# Mutations in a minibinder against a Peptoniphilus DUF3783 domain-containing protein

The target is a DUF3783 domain-containing protein from Peptoniphilus.

Target sequence: MKKLLAFGFDDDKKNLIKNSAKKFEIEARFLMTDDLGNSLGYLLGHKGFAAYKEKVSKIENLELIYFSDFDRDLLKTFLLDLKGKGLIISHKAVETKINVNWTLYHLLRQIEKERILLIKFNKLGTLVKKGQDKLREGYNKDLEKLIEEALELRKPPLKEEILNRTISELEKIL

Starting binder sequence: MTYEYPDGTYTLYVDFEYSEDDGTETLTIIFRYRRDDTGDEFEKVFTFDIDTGELLDEYIKDLPP

All structures and effects on binding are computed predictions, presumably reasonable estimates but not measurements.

## Step 1: M1I + I29K + Y59L

M1I + I29K + Y59L gives a large predicted loss, and the starting design remains the incumbent. Originally, binder M1 rests against target L117, L158 and E160, binder I29 against target L118, F121 and N122, and binder Y59 against target R72. The mutant cannot be placed reliably, so its contacts are unknown. Burying a charge at position 29, in a largely hydrophobic patch, is a plausible cause, although no mutation is isolated.

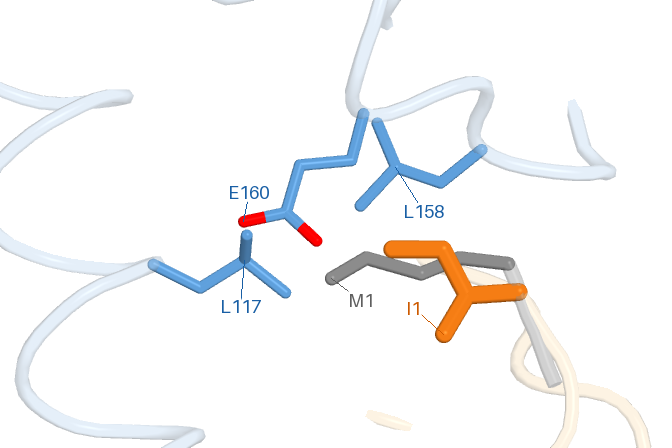
M1I near target L117, L158 and E160, with the old side chain in gray, the new in orange and target residues in blue. Dashes in these pictures mark polar contacts in a single prediction; the description keeps to bonds found in a majority of the models.

## Step 2: K44R + I60N

K44R + I60N yields a predicted gain and becomes the incumbent. On binder strand 4, arginine keeps the lysine's salt bridge to target E114 and adds a hydrogen bond to the backbone of target K92. On strand 5, asparagine trades isoleucine's contact with target A93 for a hydrogen bond to the backbone of target V94. Accessible backbone in this region may suit polar partners.

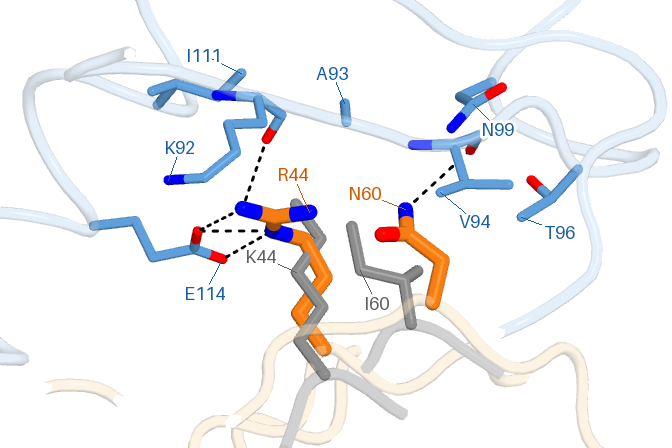
K44R and I60N with target K92, A93, V94 and E114.

## Step 3: Y18F + F42L + R44P

A large predicted loss follows Y18F + F42L + R44P, which is discarded. Without its hydroxyl, binder residue 18 cannot hydrogen-bond to the backbone of target G125. Leucine at 42 keeps target W102 but exchanges I98 for T96. Proline at 44 forfeits the salt bridge to target E114 and the bond to target K92, and probably distorts its strand. Any of these could contribute.

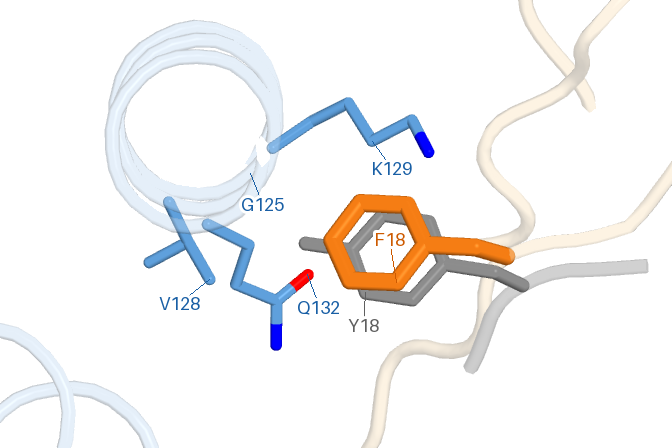
Y18F beside target G125, V128 and K129.

## Step 4: E41T + R44K + N60S

E41T + R44K + N60S leaves predicted binding about the same, and the incumbent stays. Binder residue 41 only grazes target I98 in either form, and lysine at 44 reproduces arginine's bonds to target K92 and E114. Serine at 60 loses the bond to target V94 without evident net cost. The gain in step 2 may therefore owe more to removing isoleucine than to either new side chain.

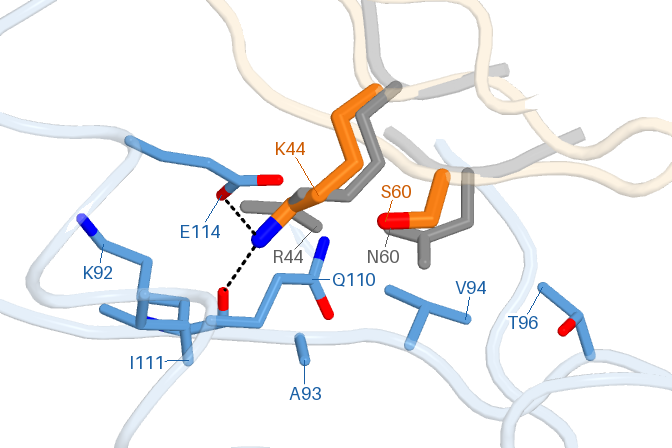
R44K and N60S near target K92, V94, T96 and E114.

## Step 5: D15T + F42W

With D15T + F42W the prediction hardly moves, and neither mutation is kept. Threonine on binder strand 2 gives up the salt bridge to target R154, while tryptophan at 42 meets the same target residues as phenylalanine, I98 and W102. Either the salt bridge contributes little or other changes offset its removal.

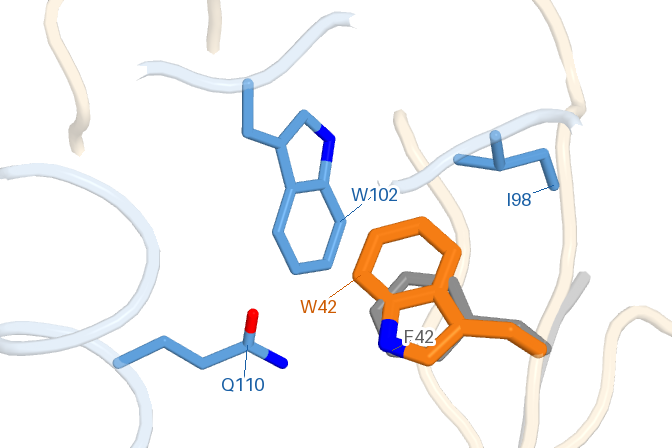
F42W with target I98, W102 and Q110.

## Step 6: Y3F + Y5F

The pair Y3F + Y5F produces a predicted gain and is carried forward. Binder F3, on strand 1, retains target K113 and also reaches Q110. In the following loop, F5 stays against target W102 and Q110 but loses tyrosine's hydrogen bond to the latter. That bond seems dispensable, and the plain rings may fit better because they have no hydroxyl to strip of water.

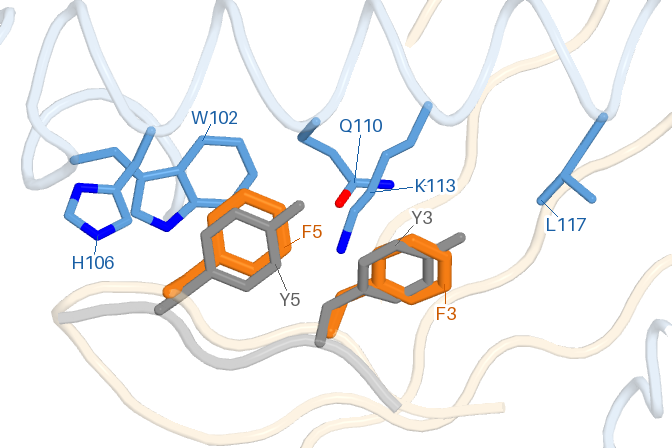
Y3F and Y5F near target W102, Q110 and K113.

## Step 7: L27T + F46Y

L27T + F46Y results in a predicted loss, so the incumbent stands. Binder L27, on strand 3, lies against target N122 and G125, which the shorter threonine scarcely reaches. Tyrosine at 46 keeps target L118 and hydrogen-bonds to E114. A helical glycine leaves a shallow hollow, and poorer filling of the one at target G125 may outweigh the new bond.

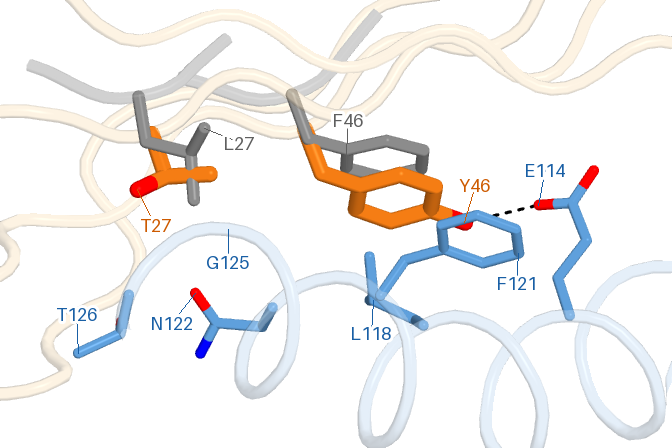
L27T and F46Y alongside target E114, L118, N122 and G125.

## Step 8: F5W + Y33R

For F5W + Y33R the outcome is a predicted loss, and both are dropped. Tryptophan at 5 adds target H106 to its neighbors, and arginine on strand 3 replaces hydrogen bonds to target Q110 and E114 with a salt bridge to E114. These contacts do not readily explain the result. Elsewhere, binder M1 loses its backbone bond to target L158 and binder P6 leaves target W102, suggesting a shifted fit.

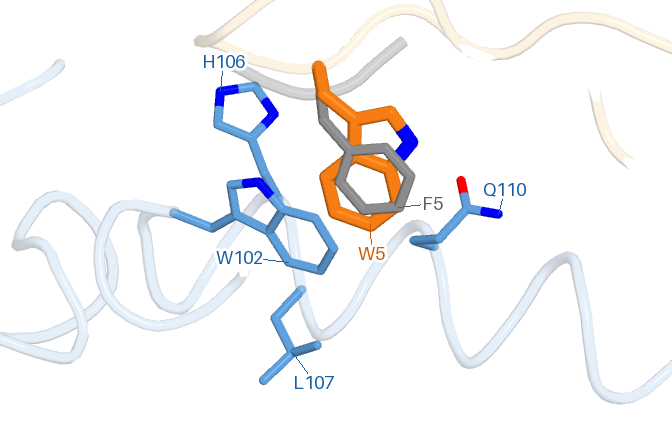
F5W among target W102, H106, L107 and Q110.

## Step 9: I29L + E41K

I29L + E41K is predicted to be neutral and is not adopted. Leucine at 29 covers target L118, F121 and N122 just as isoleucine does, and binder residue 41 remains at the fringe of target I98. Together with step 1, this suggests that position 29 needs hydrophobic character more than a particular branching pattern.

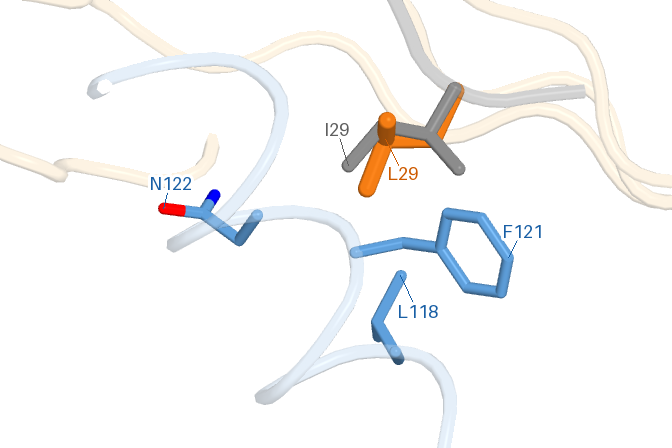
I29L with target L118, F121 and N122.

## Step 10: L12W + F46W

L12W + F46W makes no appreciable predicted difference, leaving the incumbent in place. On binder strand 2, W12 gains contact with target L117, F121 and L158, but binder residues 1 and 12 both lose backbone bonds to L158. Tryptophan at 46 holds target L118 and releases E114. The added hydrophobic surface may merely balance what is lost.

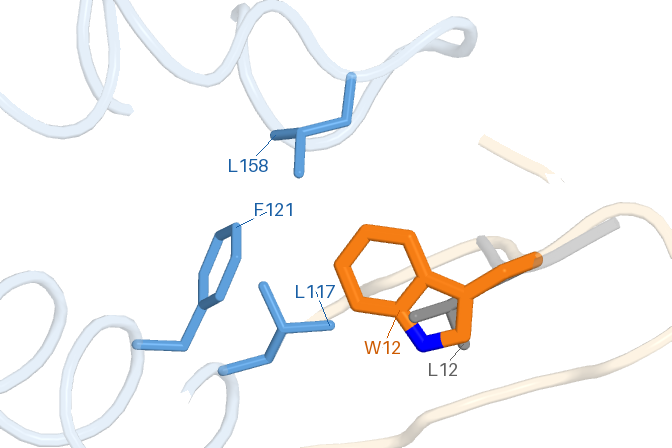
L12W near target L117, F121 and L158.

## Step 11: E25Q + F46L + E58Y

The combination E25Q + F46L + E58Y brings a large predicted loss and is rejected. Two salt bridges disappear, from binder E25 to target K129 and from binder E58 to target K92, although the new tyrosine bonds to the K92 backbone. Leucine at 46 only brushes target L118, where phenylalanine sits against both L118 and E114. Weaker charge pairing and thinner central packing probably add together.

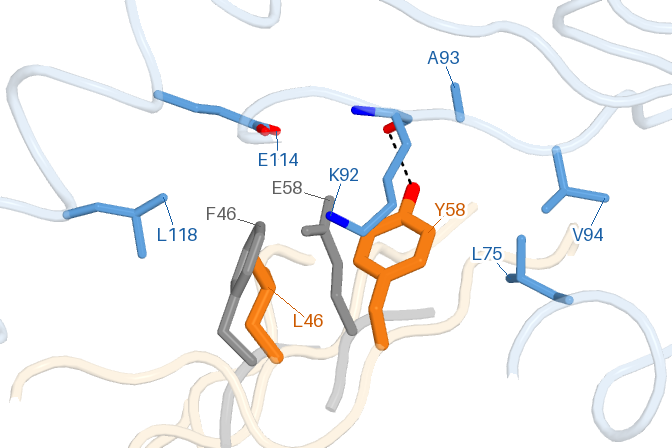
E58Y and F46L with target K92, A93, E114 and L118.

## Step 12: P6G + F16W + Y59F

A predicted gain follows P6G + F16W + Y59F, and all three enter the incumbent. Tryptophan on binder strand 2 occupies the site formed by target F121, L124, L151 and R154, giving up phenylalanine's contact with G125. Glycine at 6 largely withdraws from target W102 and H106, while residue 59 stays on target R72.

Binder strand 1 also engages more closely, with new backbone hydrogen bonds from T2 to target K113 and from E4 to target Q110. A more flexible loop may let that strand settle, and the larger ring may fill its site better, but the contributions cannot be separated.

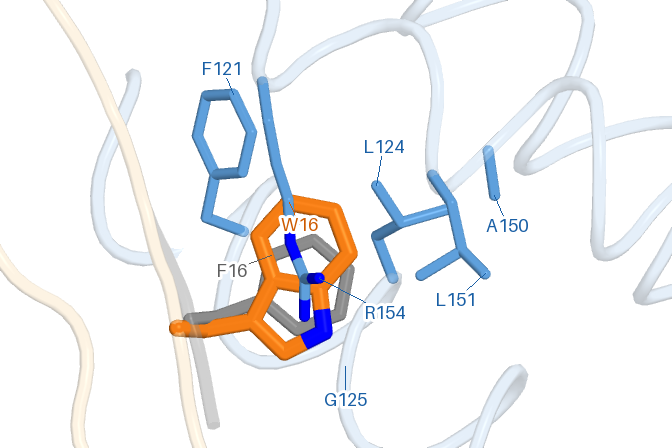
F16W among target F121, L124, L151 and R154.

## Step 13: F31V + D57R

F31V + D57R leads to a large predicted loss and is set aside. Binder F31, on strand 3, spans target E114, L117, L118 and F121, whereas valine makes only marginal contact with L118. Reversing the charge at 57 removes a salt bridge to target R72 and leaves no persistent contact. The recently gained strand 1 bonds also vanish. A central cavity and charge repulsion are both likely contributors.

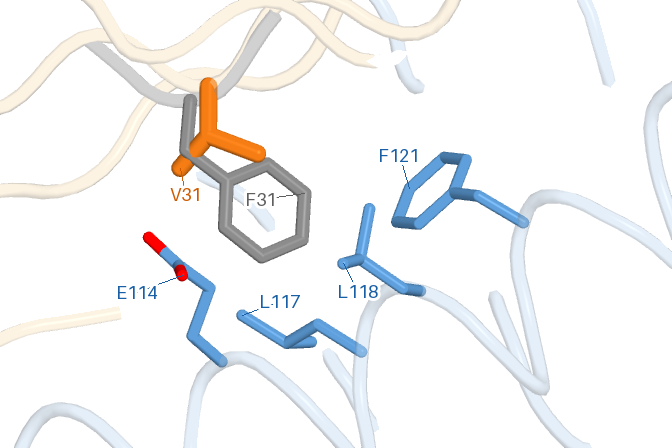
F31V facing target E114, L117, L118 and F121.

## Step 14: F5Y + N60I

Restoring two starting residues with F5Y + N60I gives a predicted loss, and the incumbent is retained. Tyrosine at 5 leaves target Q110 and hydrogen-bonds to target E54 and T103, while binder T2 and F3 lose target K113. Isoleucine at 60 touches target V94 without bonding to its backbone. The hydroxyl may draw strand 1 out of position, and the result agrees with steps 2 and 6 without isolating either site.

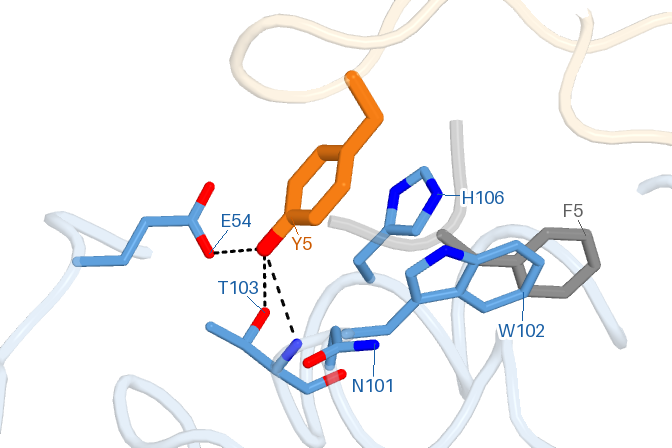
F5Y near target E54, W102, T103 and H106, with the old binder laid onto the new pose.

## Step 15: M1N + R44Q + D62E

M1N + R44Q + D62E registers a predicted loss and is not kept. Asparagine at 1 retains target L158 but loses L117 and E160. Glutamine at 44 gives up the salt bridge to target E114, the bond to K92 and the contact with I111. Glutamate at 62 preserves aspartate's hydrogen bonds to the target loop from T96 to I98, so the other two mutations are the likelier causes.

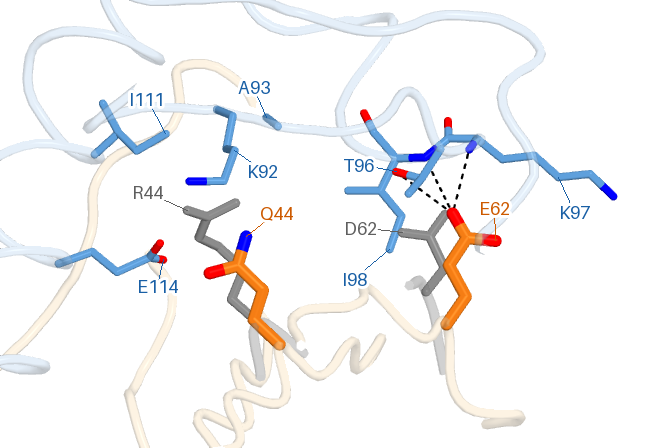
D62E and R44Q with target K92, T96, K97, I98, I111 and E114.

## Step 16: F3L + Y18F + E25R

With F3L + Y18F + E25R comes a large predicted loss, and the incumbent is unchanged. Binder F3 lies along target Q110, K113, E114 and L117, but leucine finds no lasting partner. Residue 18 again loses its bond to target G125. Arginine at 25 pairs with target D133 instead of K129, yet remains beside that like-charged lysine. Y18F features in both this loss and that of step 3, though never alone.

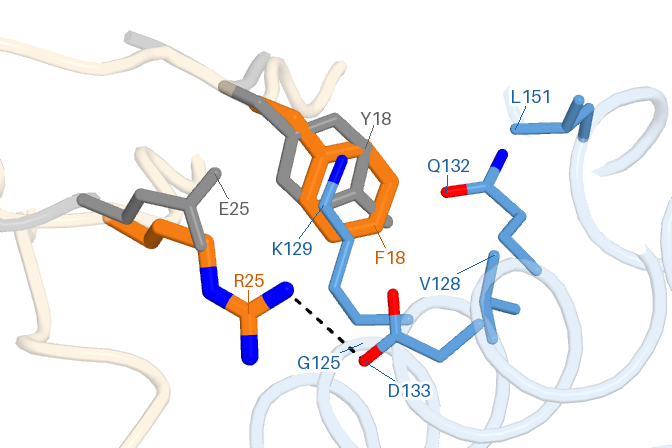
Y18F and E25R near target G125, V128, K129 and D133.

## Step 17: I50L + N60S

Predicted binding is essentially level after I50L + N60S, so neither is adopted. Leucine in the binder loop at 50 maintains isoleucine's contacts with target T126 and K129. Serine at 60 disengages from the target, suggesting once more that the bond to target V94 is optional.

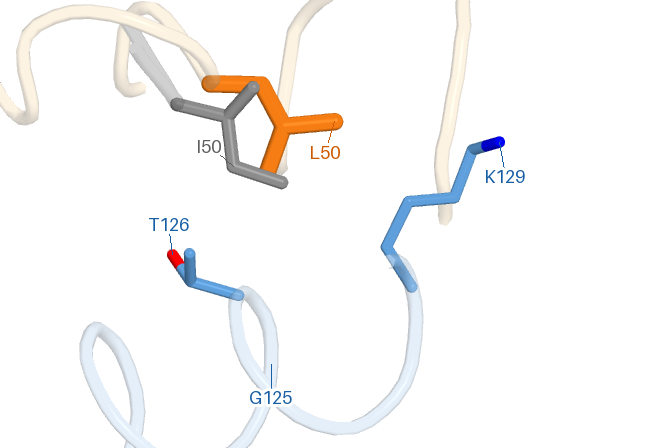
I50L beside target G125, T126 and K129.

## Step 18: F48Y + I50N

F48Y + I50N produces a large predicted loss and is discarded. Tyrosine on binder strand 4 keeps phenylalanine's contacts with target L118 and N122, whereas asparagine at 50 loses target T126 and only skims G125 and K129. Contacts at the binder's N terminus rearrange too. Both mutations add polarity against the target helix, where the cost of desolvation may go unrepaid.

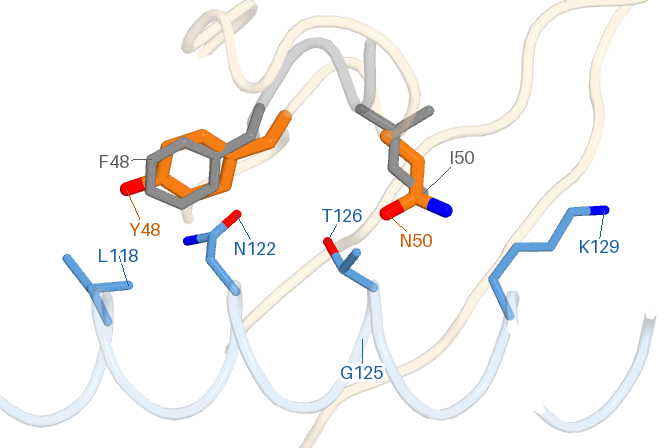
F48Y and I50N with target L118, N122, T126 and K129.

## The final design: Y3F + Y5F + P6G + F16W + K44R + Y59F + I60N

The best design is the incumbent from step 12, which also carries the mutations of steps 2 and 6. It shows a large predicted gain over the start, with a confidently modelled interface.

Final binder sequence: MTFEFGDGTYTLYVDWEYSEDDGTETLTIIFRYRRDDTGDEFERVFTFDIDTGELLDEFNKDLPP

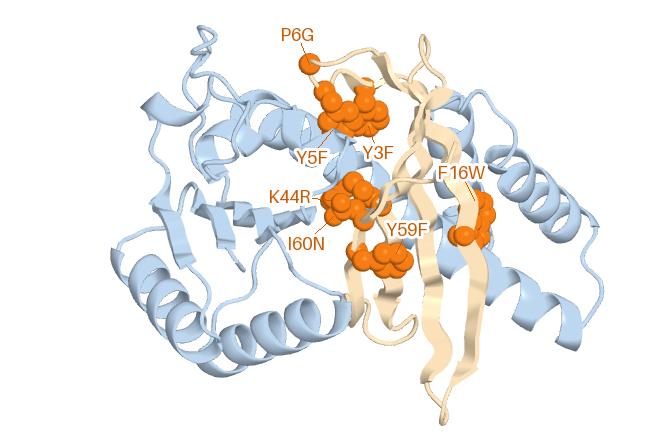
The whole final complex, with the target in pale blue, the binder in pale orange and side chains that differ from the start as orange spheres.

The predictions favor a hydrophobic binder sheet laid over target L117, L118, F121 and the helix that continues to K129. The favored side chains are aromatic at binder positions 3, 16, 31, 46 and 48, and large and aliphatic at 27, 29 and 50, with leucine or isoleucine serving at the last two. Phenylalanine is preferred to tyrosine at 3 and 5 taken together.

Around this core, they favor complementary polar groups: arginine or lysine at binder 44 for target E114, and acids at binder 25, 57 and 58 for target K129, R72 and K92, respectively. Binder Y18 and D62 supply hydrogen bonds to the target backbone. Position 60 appears to suit a small polar residue, and position 41 tolerates varied chemistry.

Because every step combines mutations, these single-site preferences are inferences. On that basis, the predictions argue against shrinking core side chains, putting charge or polarity on the hydrophobic face, placing proline at 44, and neutralizing or reversing the charges at 25, 44, 57 and 58.